Substitutions in a minibinder against Streptomyces 3-oxoacyl-[acyl-carrier-protein] synthase 3

A surface that mixes nonpolar side chains with flexible, charged ones poses a chemical problem: a binder has to exclude water from the first kind without leaving the second buried and unpaired. The largely helical site studied here, on 3-oxoacyl-[acyl-carrier-protein] synthase 3 from Streptomyces, was such a surface. All structures and binding outcomes below were computational estimates, and none was measured.

Target sequence: MARGAGRLTGIGAYRPGGLLTSAELDTRFGHEDGYIEQITGIRTRLKADPDDTFVEMAAQAADKALAQAGVLAQDLDCVLFSSASSVGQASCRAASLTHRIGAGRAGGFDVNGGCAGFGYGLTLASGLIAAQQARQILVVAAERLSDITDPDDCATVMVFGDAAGAAVVSAAEHPGIGPAVWGTHGPGEPWMTSAPRKPGAARPYMHMDGTRVVRWFGSHMPQVAQEALGAAGLSWDDIGAFVPHQCNGRLIDAMVRRLRPPEHVAIARSIVTDGNTSSASIPLALESLLASATVRPGDKALLLGFGAGLTWCAQVVELP

Starting minibinder, 63 residues: MSTGMVQYRLATLYFIVIFDEKGDNSDDAKQLKKEIRDMLDELKPDANPEQMALIREIESMAQ

Modelled complex:
């Protein structure tokens, strides 16, 4: 069996210019000052403008990732497009993206792994490189969660943001993407799904039974994180950053308290300003940690993606 | 308090109590469990029957 796991060579993010603050939501929904930030751990959420289409946001993030990687778009072999919020389309967004960025004759397909979709995309990219089907792969996560969020429902409006993140995965002599610990829990599919369309709404809104989702993930994600370290042959001492899906700031705090990573391990908290951007949250968090020099190229990050499906994917990656 | 807001707060408290290790009897752990119980009490007036069942489940874990 051929082996070549590849490595991350570039990471990029696109953060739309619109912001929705917790203070604004406190006023709009009749809460005391500071209430929504206190219960969510979120200060602001990114909001896409009408011109921030899925493909345009993805292209912006991709251009940054390609520039960091030193890879021309025309040299890409494959584009993987992850989205949990892109609805109602028979055509492939990856194909539109290849055209938009000038990726020539690259192959492409869409991946819906829920909020774990970026990790699924990295795992697919690593597998394609190991099978010698590609040498340069773009993995993109693009989300417009505001499209499926009821603006009158404070409980969802206060959580979600819009963004895109991207990574270039390149063939390399020394692999930098560890084995994935991933899975699904199909009985949980009804716990996060579309609600029937409300009168006057242009499209269905998201429905979520958050407590069933949280109960299941709370019981299983600590072991998944430990299994990913073990599969890579590593311990927490080898890890420079822990990057869980940015689902809820209070939930990140609880997870860290349980897992007790050493003090040197940086904890991703981009949710404070980005909100929950679904499958885009991990690449945005990685970009933030690198941009602030909280981590350095060559450091190892433990990624833990999880979400609707239910789906999950955990893996250690070496940062570019 | 809307049903959605009660549900969000309960999901957060549930996640916190699941991730706190059973058998930790430190003063900090006892204080956290007390805070969880107090927050649950604040939610009871607005809770529907399914939410009340969840409150009781979280209370049993936050003893």
């Amino acid at each position: 069996m051929a082996r070549g796991a590849g490595r991350l060579t570039g990471i990029g993010a696109y953060r739309p210019g619109g912001l929705l603050t917790s203070a604004e939501l406190d006023t709009r929904f009749g809460h005391e000052d500071g209430y929504i930030e206190q219960i969510t751990g979120i200060r602001t959420r990114l909001k896409a403008d009408p011109d921030d289409t899925f493909v345009e946001m993805a292209a912006q993030a991709a251009d940054k990732a390609l520039a960091q990687a030193g890879v021309l778009a025309q040299d890409l072999d494959c584009v993987l497009f992850s989205s949990a919020s892109s609805v109602g389309q028979a055509s492939c967004r990856a194909a539109s993206l290849t055209h938009r960025i000038g990726a020539g004759r690259a192959g492409g397909f869409d991946v819906n792994g829920g909020c774990a979709g970026f990790g699924y995309g990295l795992t697919l990219a690593s597998g394609l490189i190991a099978a010698q089907q590609a040498r340069q792969i773009l993995v993109v996560a693009a989300e417009r969660l505001s499209d499926i969020t009821d603006p009158d429902d404070c409980a969802t409006v206060m959580v979600f943001g819009d963004a895109a993140g991207a990574a270039v995965v390149s063939a390399a002599e020394h692999p930098g993407i560890g084995p994935a610990v991933w899975g699904t829990h199909g009985p949980g599919e009804p716990w996060m799904t579309s609600a029937p369309r409300k009168p006057g709404a242009a499209r269905p809104y998201m429905h979520m039974d958050g407590t069933r989702v949280v109960r299941w993930f709370g019981s299983h994600m600590p072991q998944v994180a430990q299994e990913a370290l073990g599969a890579a042959g590593l311990s927490w001492d080898d890890i420079g950053a822990f990057v869980p899906h940015q689902c809820n700031g209070r939930l990140i705090d609880a997870m860290v308290r349980r897992l007790r990573p050493p003090e040197h391990v940086a904890i991703a908290r981009s949710i404070v300003t980005d909100g929950n951007t679904s499958s885009a949250s991990i690449p945005l968090a990685l970009e933030s940690l690198l941009a602030s020099a909280t981590v350095r190229p060559g450091d190892k990050a433990l990624l833990l993606g999880f979400g609707a499906g239910l789906t999950w994917c955990a893996q250690v990656v070496e940062l570019p | 308090m809307s049903t959605g807001m009660v549900q969000y707060r309960l999901a957060t408290l549930y996640f916190i109590v699941i991730f706190d290790e059973k058998g930790d009897n430190s003063d900090d752990a006892k204080q956290l469990k007390k805070e969880i119980r107090d927050m649950l009490d604040e939610l009871k007036p607005d809770a529907n029957p399914e939410q009340m069942a969840l409150i009781r489940e979280i209370e049993s874990m936050a003893q």

Each mutant was made from the baseline, meaning the best design up to that point, and was compared with it.

Mutant 1 carried p.Glu57Gln in the binder's third helix. The starting design could not be placed reliably on the target, so Glu57 had no assignable partner. The mutant was predicted to bind more weakly. Its placement was also uncertain, leaving no contacts to explain the cost of removing the charge.

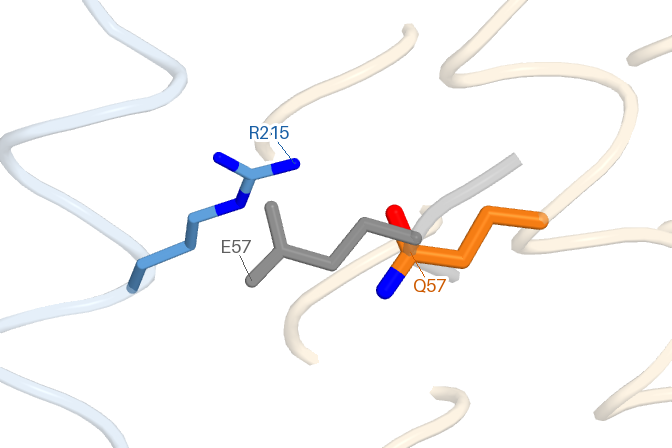
The p.Glu57Gln substitution near target Arg215, with the old side chain in gray, the new one in orange and the target in blue. Throughout, dashed lines are the polar contacts of just the one model drawn; only those that persist from model to model count as bonds in the text.

Mutant 2 introduced p.Ile18Trp in the first helix, where the contacts of Ile18 were likewise unknown. Predicted binding was weaker. No dependable binding geometry emerged, so it was unclear whether the bulk of the indole ring was responsible.

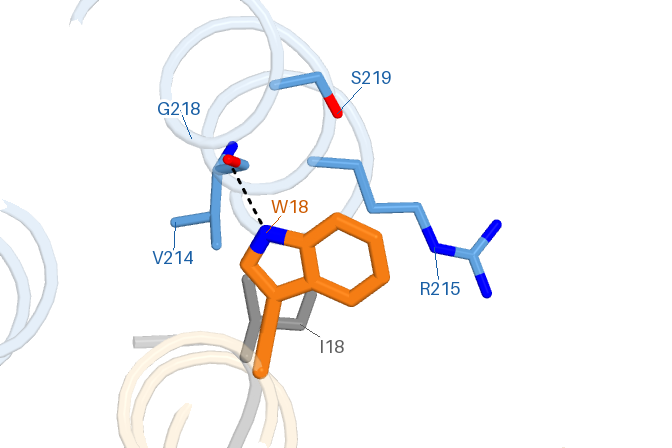
The p.Ile18Trp substitution with target Val214, Arg215, Gly218 and Ser219, the old binder laid onto the new pose.

Mutant 3, p.Phe19Arg, replaced the neighboring aromatic residue, which also lacked defined partners. The substitution was computed to be unfavorable, and the complex remained unresolved. Added positive charge may have suited an arginine-rich site poorly, although no contacts could support that inference.

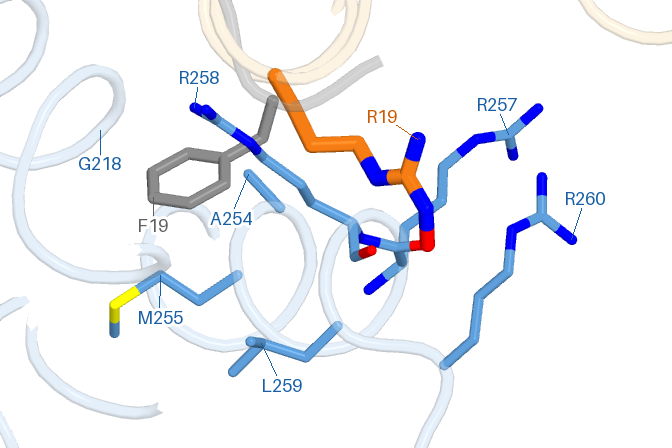
The p.Phe19Arg substitution among target Gly218, Ala254, Met255, Arg257, Arg258 and Arg260.

Mutant 4 reversed a charge in the first helix with p.Arg9Glu, again with no trustworthy contacts for the old residue. Predicted binding was essentially unchanged, and the starting design remained the baseline. This mutant could be placed, with Glu9 hydrogen bonding to target Tyr35 and lying against Tyr35 and Ile39, but those contacts brought no clear advantage.

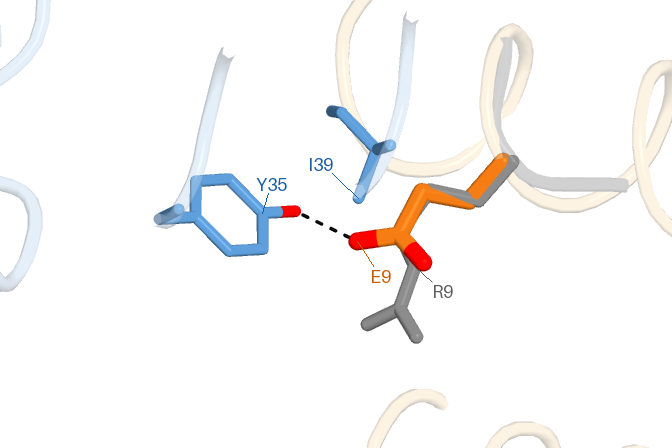
The p.Arg9Glu substitution beside target Tyr35 and Ile39.

Mutant 5 carried p.Met39Glu in the second helix, where the binder's Met39 had no established partner. It was predicted to bind far more tightly and became the baseline. In a now well-defined complex, Glu39 formed a salt bridge with target Arg250. The carboxylate offered a charge pairing that methionine could not, which probably helped fix the binder's orientation.

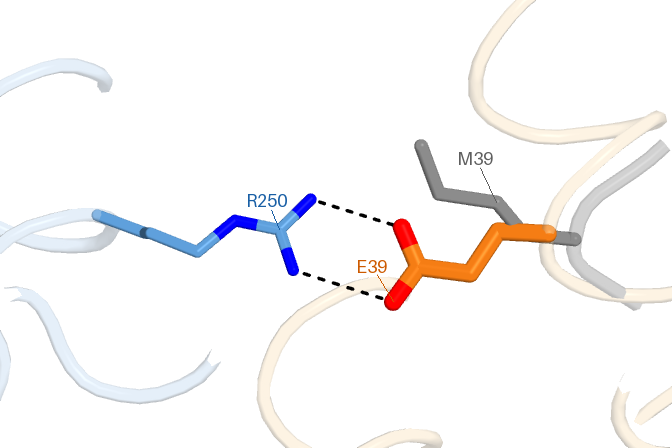
The p.Met39Glu substitution beside target Arg250.

Mutant 6 added p.Asp20Tyr in the loop after the first helix. Asp20 had made no persistent contact with the target. Predicted binding was weaker, and aspartate was retained. Tyr20 rested against target Arg257 and hydrogen bonded to it, but binder Phe15 lost its packing with target Met255, as did binder Ile18 with target Arg215. Accommodating the ring may have shifted the first helix at a cost greater than the local gain.

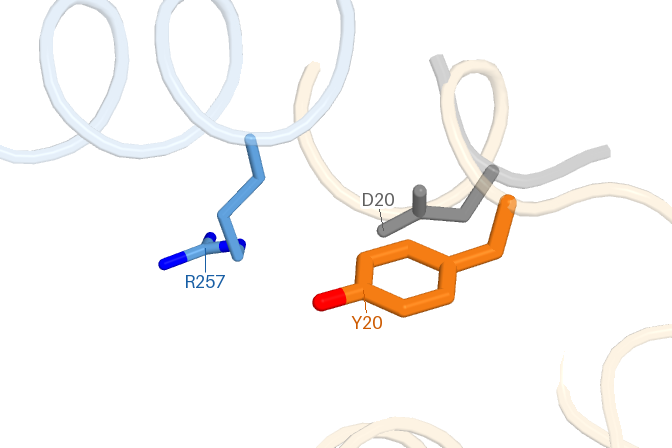
The p.Asp20Tyr substitution beside target Arg257.

Mutant 7, p.Gln7Met, altered a first-helix residue that had hydrogen bonded to target Thr211. The substitution was computed to be unfavorable. Met7 lay against Thr211 and binder Ala11 gained contact with target Val214, but target Arg215 lost both its hydrogen bond from Tyr14 and its packing with Ile18. Nonpolar contact apparently did not compensate for the missing amide and the disturbance farther along the helix.

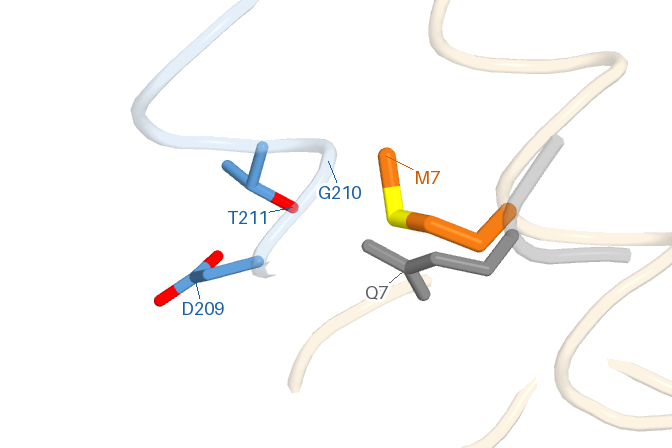
The p.Gln7Met substitution with target Asp209, Gly210 and Thr211.

Mutant 8 placed p.Thr12Phe in the middle of the first helix. Thr12 had hydrogen bonded to target Asn248 while fitting against Arg250 and Leu251. The mutant was predicted to bind much more weakly and could no longer be positioned with confidence. Phenylalanine lacked the hydroxyl and was probably too large for the space that threonine had occupied.

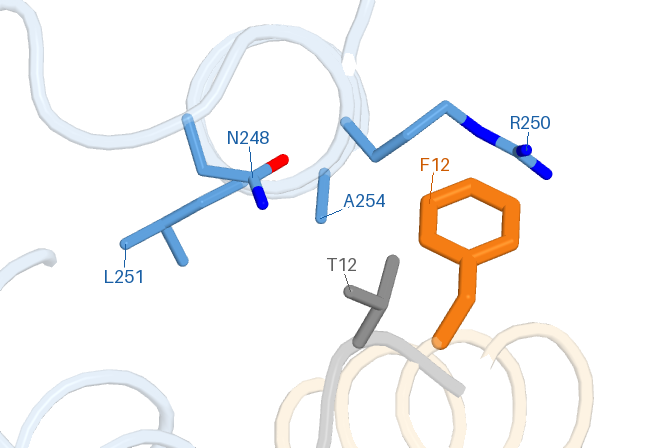
The p.Thr12Phe substitution among target Asn248, Arg250, Leu251 and Ala254.

Mutant 9, p.Tyr14Gln, replaced a first-helix tyrosine that had both lain against target Arg215 and hydrogen bonded to it. Predicted binding was far weaker, and the mutant had no reliable binding geometry. Glutamine can also form hydrogen bonds, so the loss suggested that the reach and broad face of the tyrosine ring mattered beside this arginine.

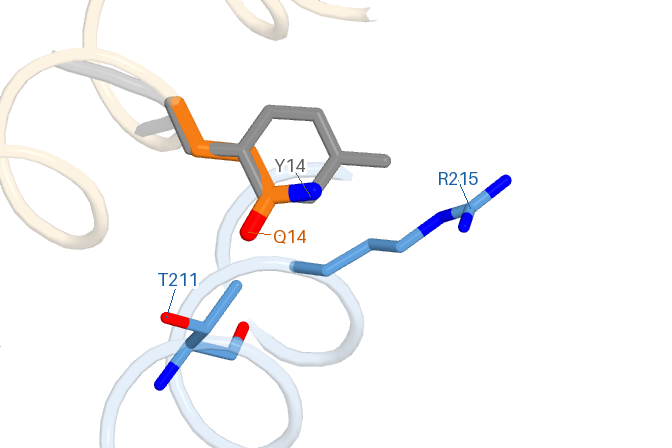
The p.Tyr14Gln substitution with target Thr211 and Arg215, the mutant laid onto the earlier design's pose.

Mutant 10 carried p.Phe19Met at the end of the first helix. In the baseline, Phe19 touched target Gly218, Pro222, Ala254, Met255 and Arg258. The substitution was computed to be favorable and was carried forward alongside Glu39. Met19 touched the same residues, while binder Phe15 lost contact with Met255, so the contacts alone did not explain the gain. A flexible nonpolar chain may have fitted this patch with less strain than a rigid ring, without the charge that arginine had brought in mutant 3.

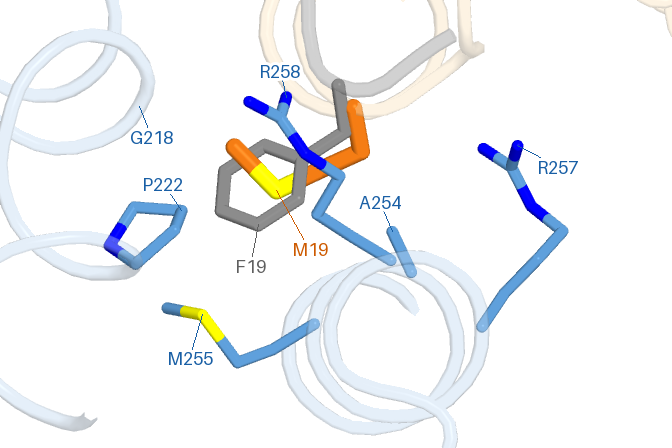
The p.Phe19Met substitution among target Gly218, Pro222, Ala254, Met255, Arg257 and Arg258.

Mutant 11, p.Glu21Asp, shortened a loop residue that had formed a salt bridge with target Arg260. Predicted binding stayed about the same, and Glu21 was kept. Asp21 made the same bridge, suggesting that the loop and the long arginine side chain could absorb a difference of one methylene group.

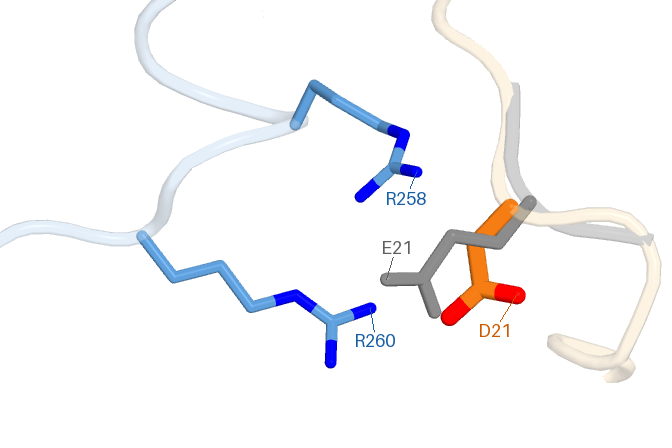
The p.Glu21Asp substitution with target Arg258 and Arg260.

Mutant 12 combined p.Met1Leu at the amino terminus with p.Asp20Ile in the loop. Met1 had only grazed target Tyr35, and Asp20 had no lasting partner. The mutant was predicted to bind more tightly, and both substitutions entered the baseline. Leu1 settled against Tyr35, whereas Ile20 just brushed target Arg257. Elsewhere, binder Ile16 gained packing with target Ala254, binder Glu21 came to rest on Arg258, and binder Asp28 formed a salt bridge with Arg257. Leucine may have covered the aromatic ring better, and isoleucine may have reshaped the loop in a way that tyrosine had not. Neither could be credited alone from this comparison.

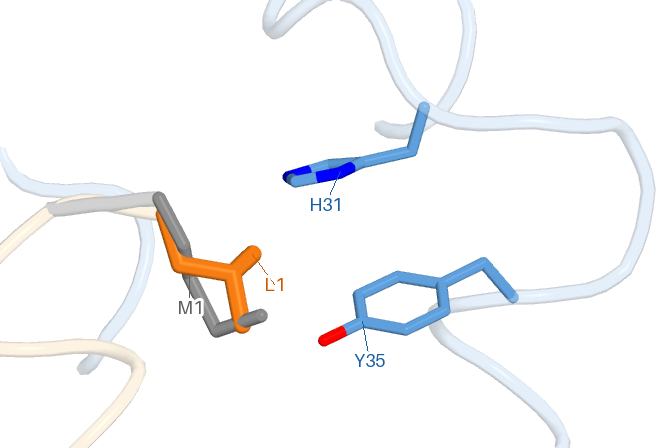
The p.Met1Leu substitution beside target His31 and Tyr35.

Mutant 13, p.Tyr8Phe, removed a hydroxyl from the first helix. Tyr8 had nestled against target Thr40, Met158 and Val159 and hydrogen bonded to Asn248. The substitution was computed to be roughly neutral and was not adopted. Phe8 lost the hydrogen bond but kept the packing and also reached target Ile39. The ring therefore seemed more important than the hydroxyl, although the added contact may have offset a loss.

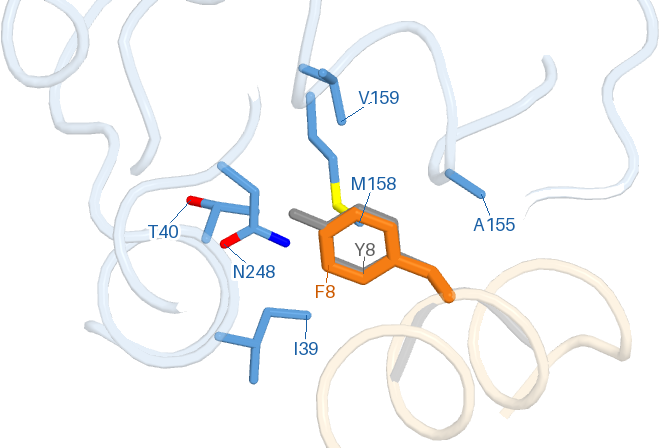
The p.Tyr8Phe substitution among target Ile39, Thr40, Ala155, Met158, Val159 and Asn248.

Mutant 14 carried p.Asp28Glu in the second helix, where Asp28 had paired with target Arg257. Predicted binding was little changed, so aspartate stayed. Glu28 preserved the salt bridge and added packing against the same arginine. As at binder position 21, either length of acidic side chain appeared adequate.

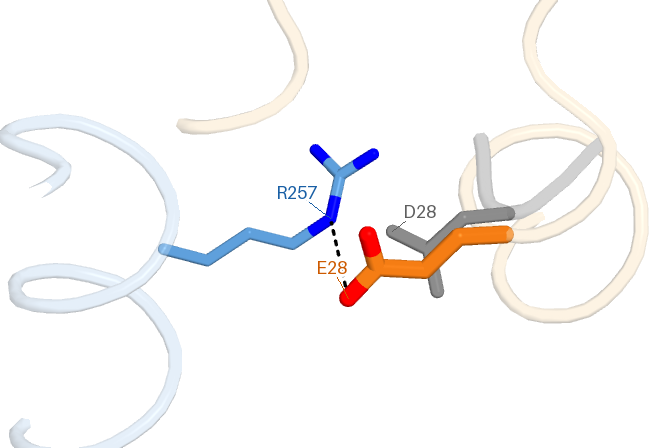
The p.Asp28Glu substitution beside target Arg257.

Mutant 15 joined p.Gly4Met and p.Tyr8Glu, one turn apart in the first helix. Gly4 had made marginal contact with target Ala155, and Tyr8 had engaged Thr40, Met158, Val159 and Asn248. The pair was computed to be strongly unfavorable, and the binder's position became uncertain. Glutamate may have put a charge against nonpolar surface, while methionine may have crowded a close approach that glycine allowed. Their effects could not be separated.

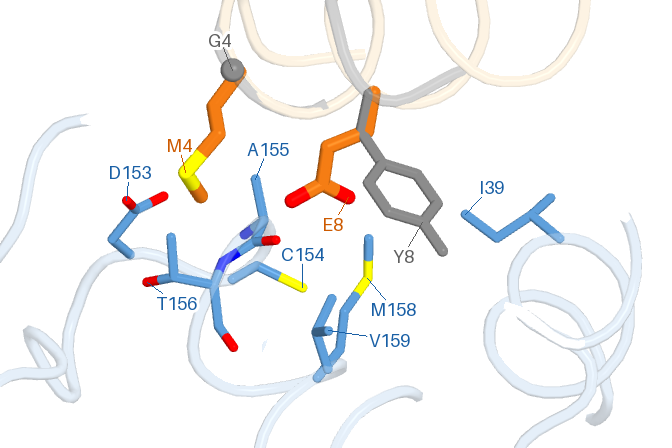
The p.Gly4Met and p.Tyr8Glu substitutions with target Ile39, Cys154, Ala155, Met158 and Val159, the mutant laid onto the earlier design's pose.

Mutant 16, p.Leu1Met, restored the original terminal residue in place of the leucine resting on target Tyr35. Predicted binding was about equal, and Leu1 was retained. Met1 again only skimmed Tyr35. Because Ile20 was still present, this result suggested that p.Asp20Ile had supplied most of the gain in mutant 12.

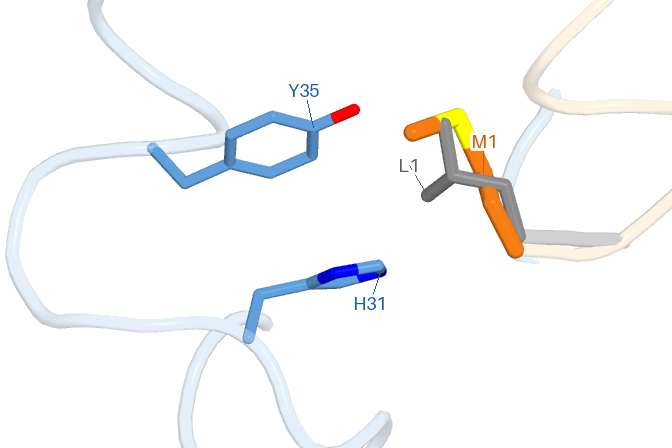
The p.Leu1Met substitution beside target His31 and Tyr35.

The best design overall was mutant 12, which carried p.Met1Leu, p.Phe19Met, p.Asp20Ile and p.Met39Glu. It was predicted to bind far more tightly than the starting design.

Final sequence: LSTGMVQYRLATLYFIVIMIEKGDNSDDAKQLKKEIRDELDELKPDANPEQMALIREIESMAQ

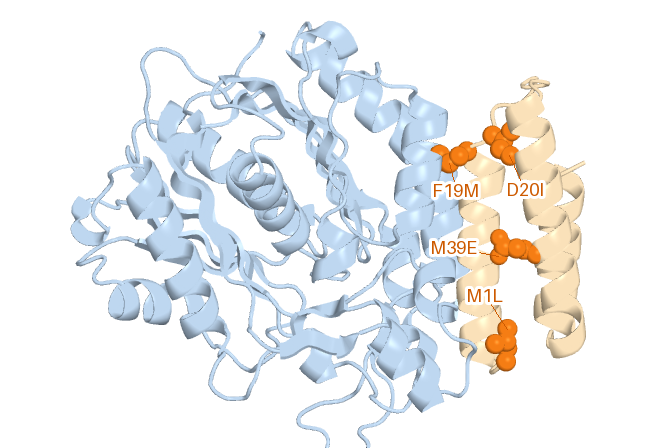
The whole final complex, with the target in pale blue, the binder in pale orange and the side chains that differ from the start as orange spheres.

Taken together, the predictions favored a closely fitted first helix supported by acidic residues facing the target's arginines. The largest predicted gain came from binder Glu39 opposite target Arg250. In the final model, binder Glu21 paired with Arg258 rather than its earlier partner Arg260, Asp24 with Arg257 and Arg260, Asp28 with Arg257, and Glu57 with Arg215. Either acid served at positions 21 and 28.

Along the binder's first helix, the predictions favored a hydrogen-bonding glutamine at position 7 for target Thr211, an aromatic ring at 8 for Met158 and Val159, a small threonine at 12 for Asn248, and tyrosine at 14 for Arg215. Flexible, nonpolar methionine was preferred at 19, beside the packing supplied by binder Phe15, Ile16 and Ile18. Isoleucine was favored at loop position 20 despite little direct contact, while position 1 accepted leucine or methionine. The predictions argued against large rings at positions 12 and 20, loss of the ring at 14, methionine at 7, and the combination of methionine at 4 with glutamate at 8. On less certain structural grounds, they also disfavored tryptophan at 18, arginine at 19 and removal of the charge at 57.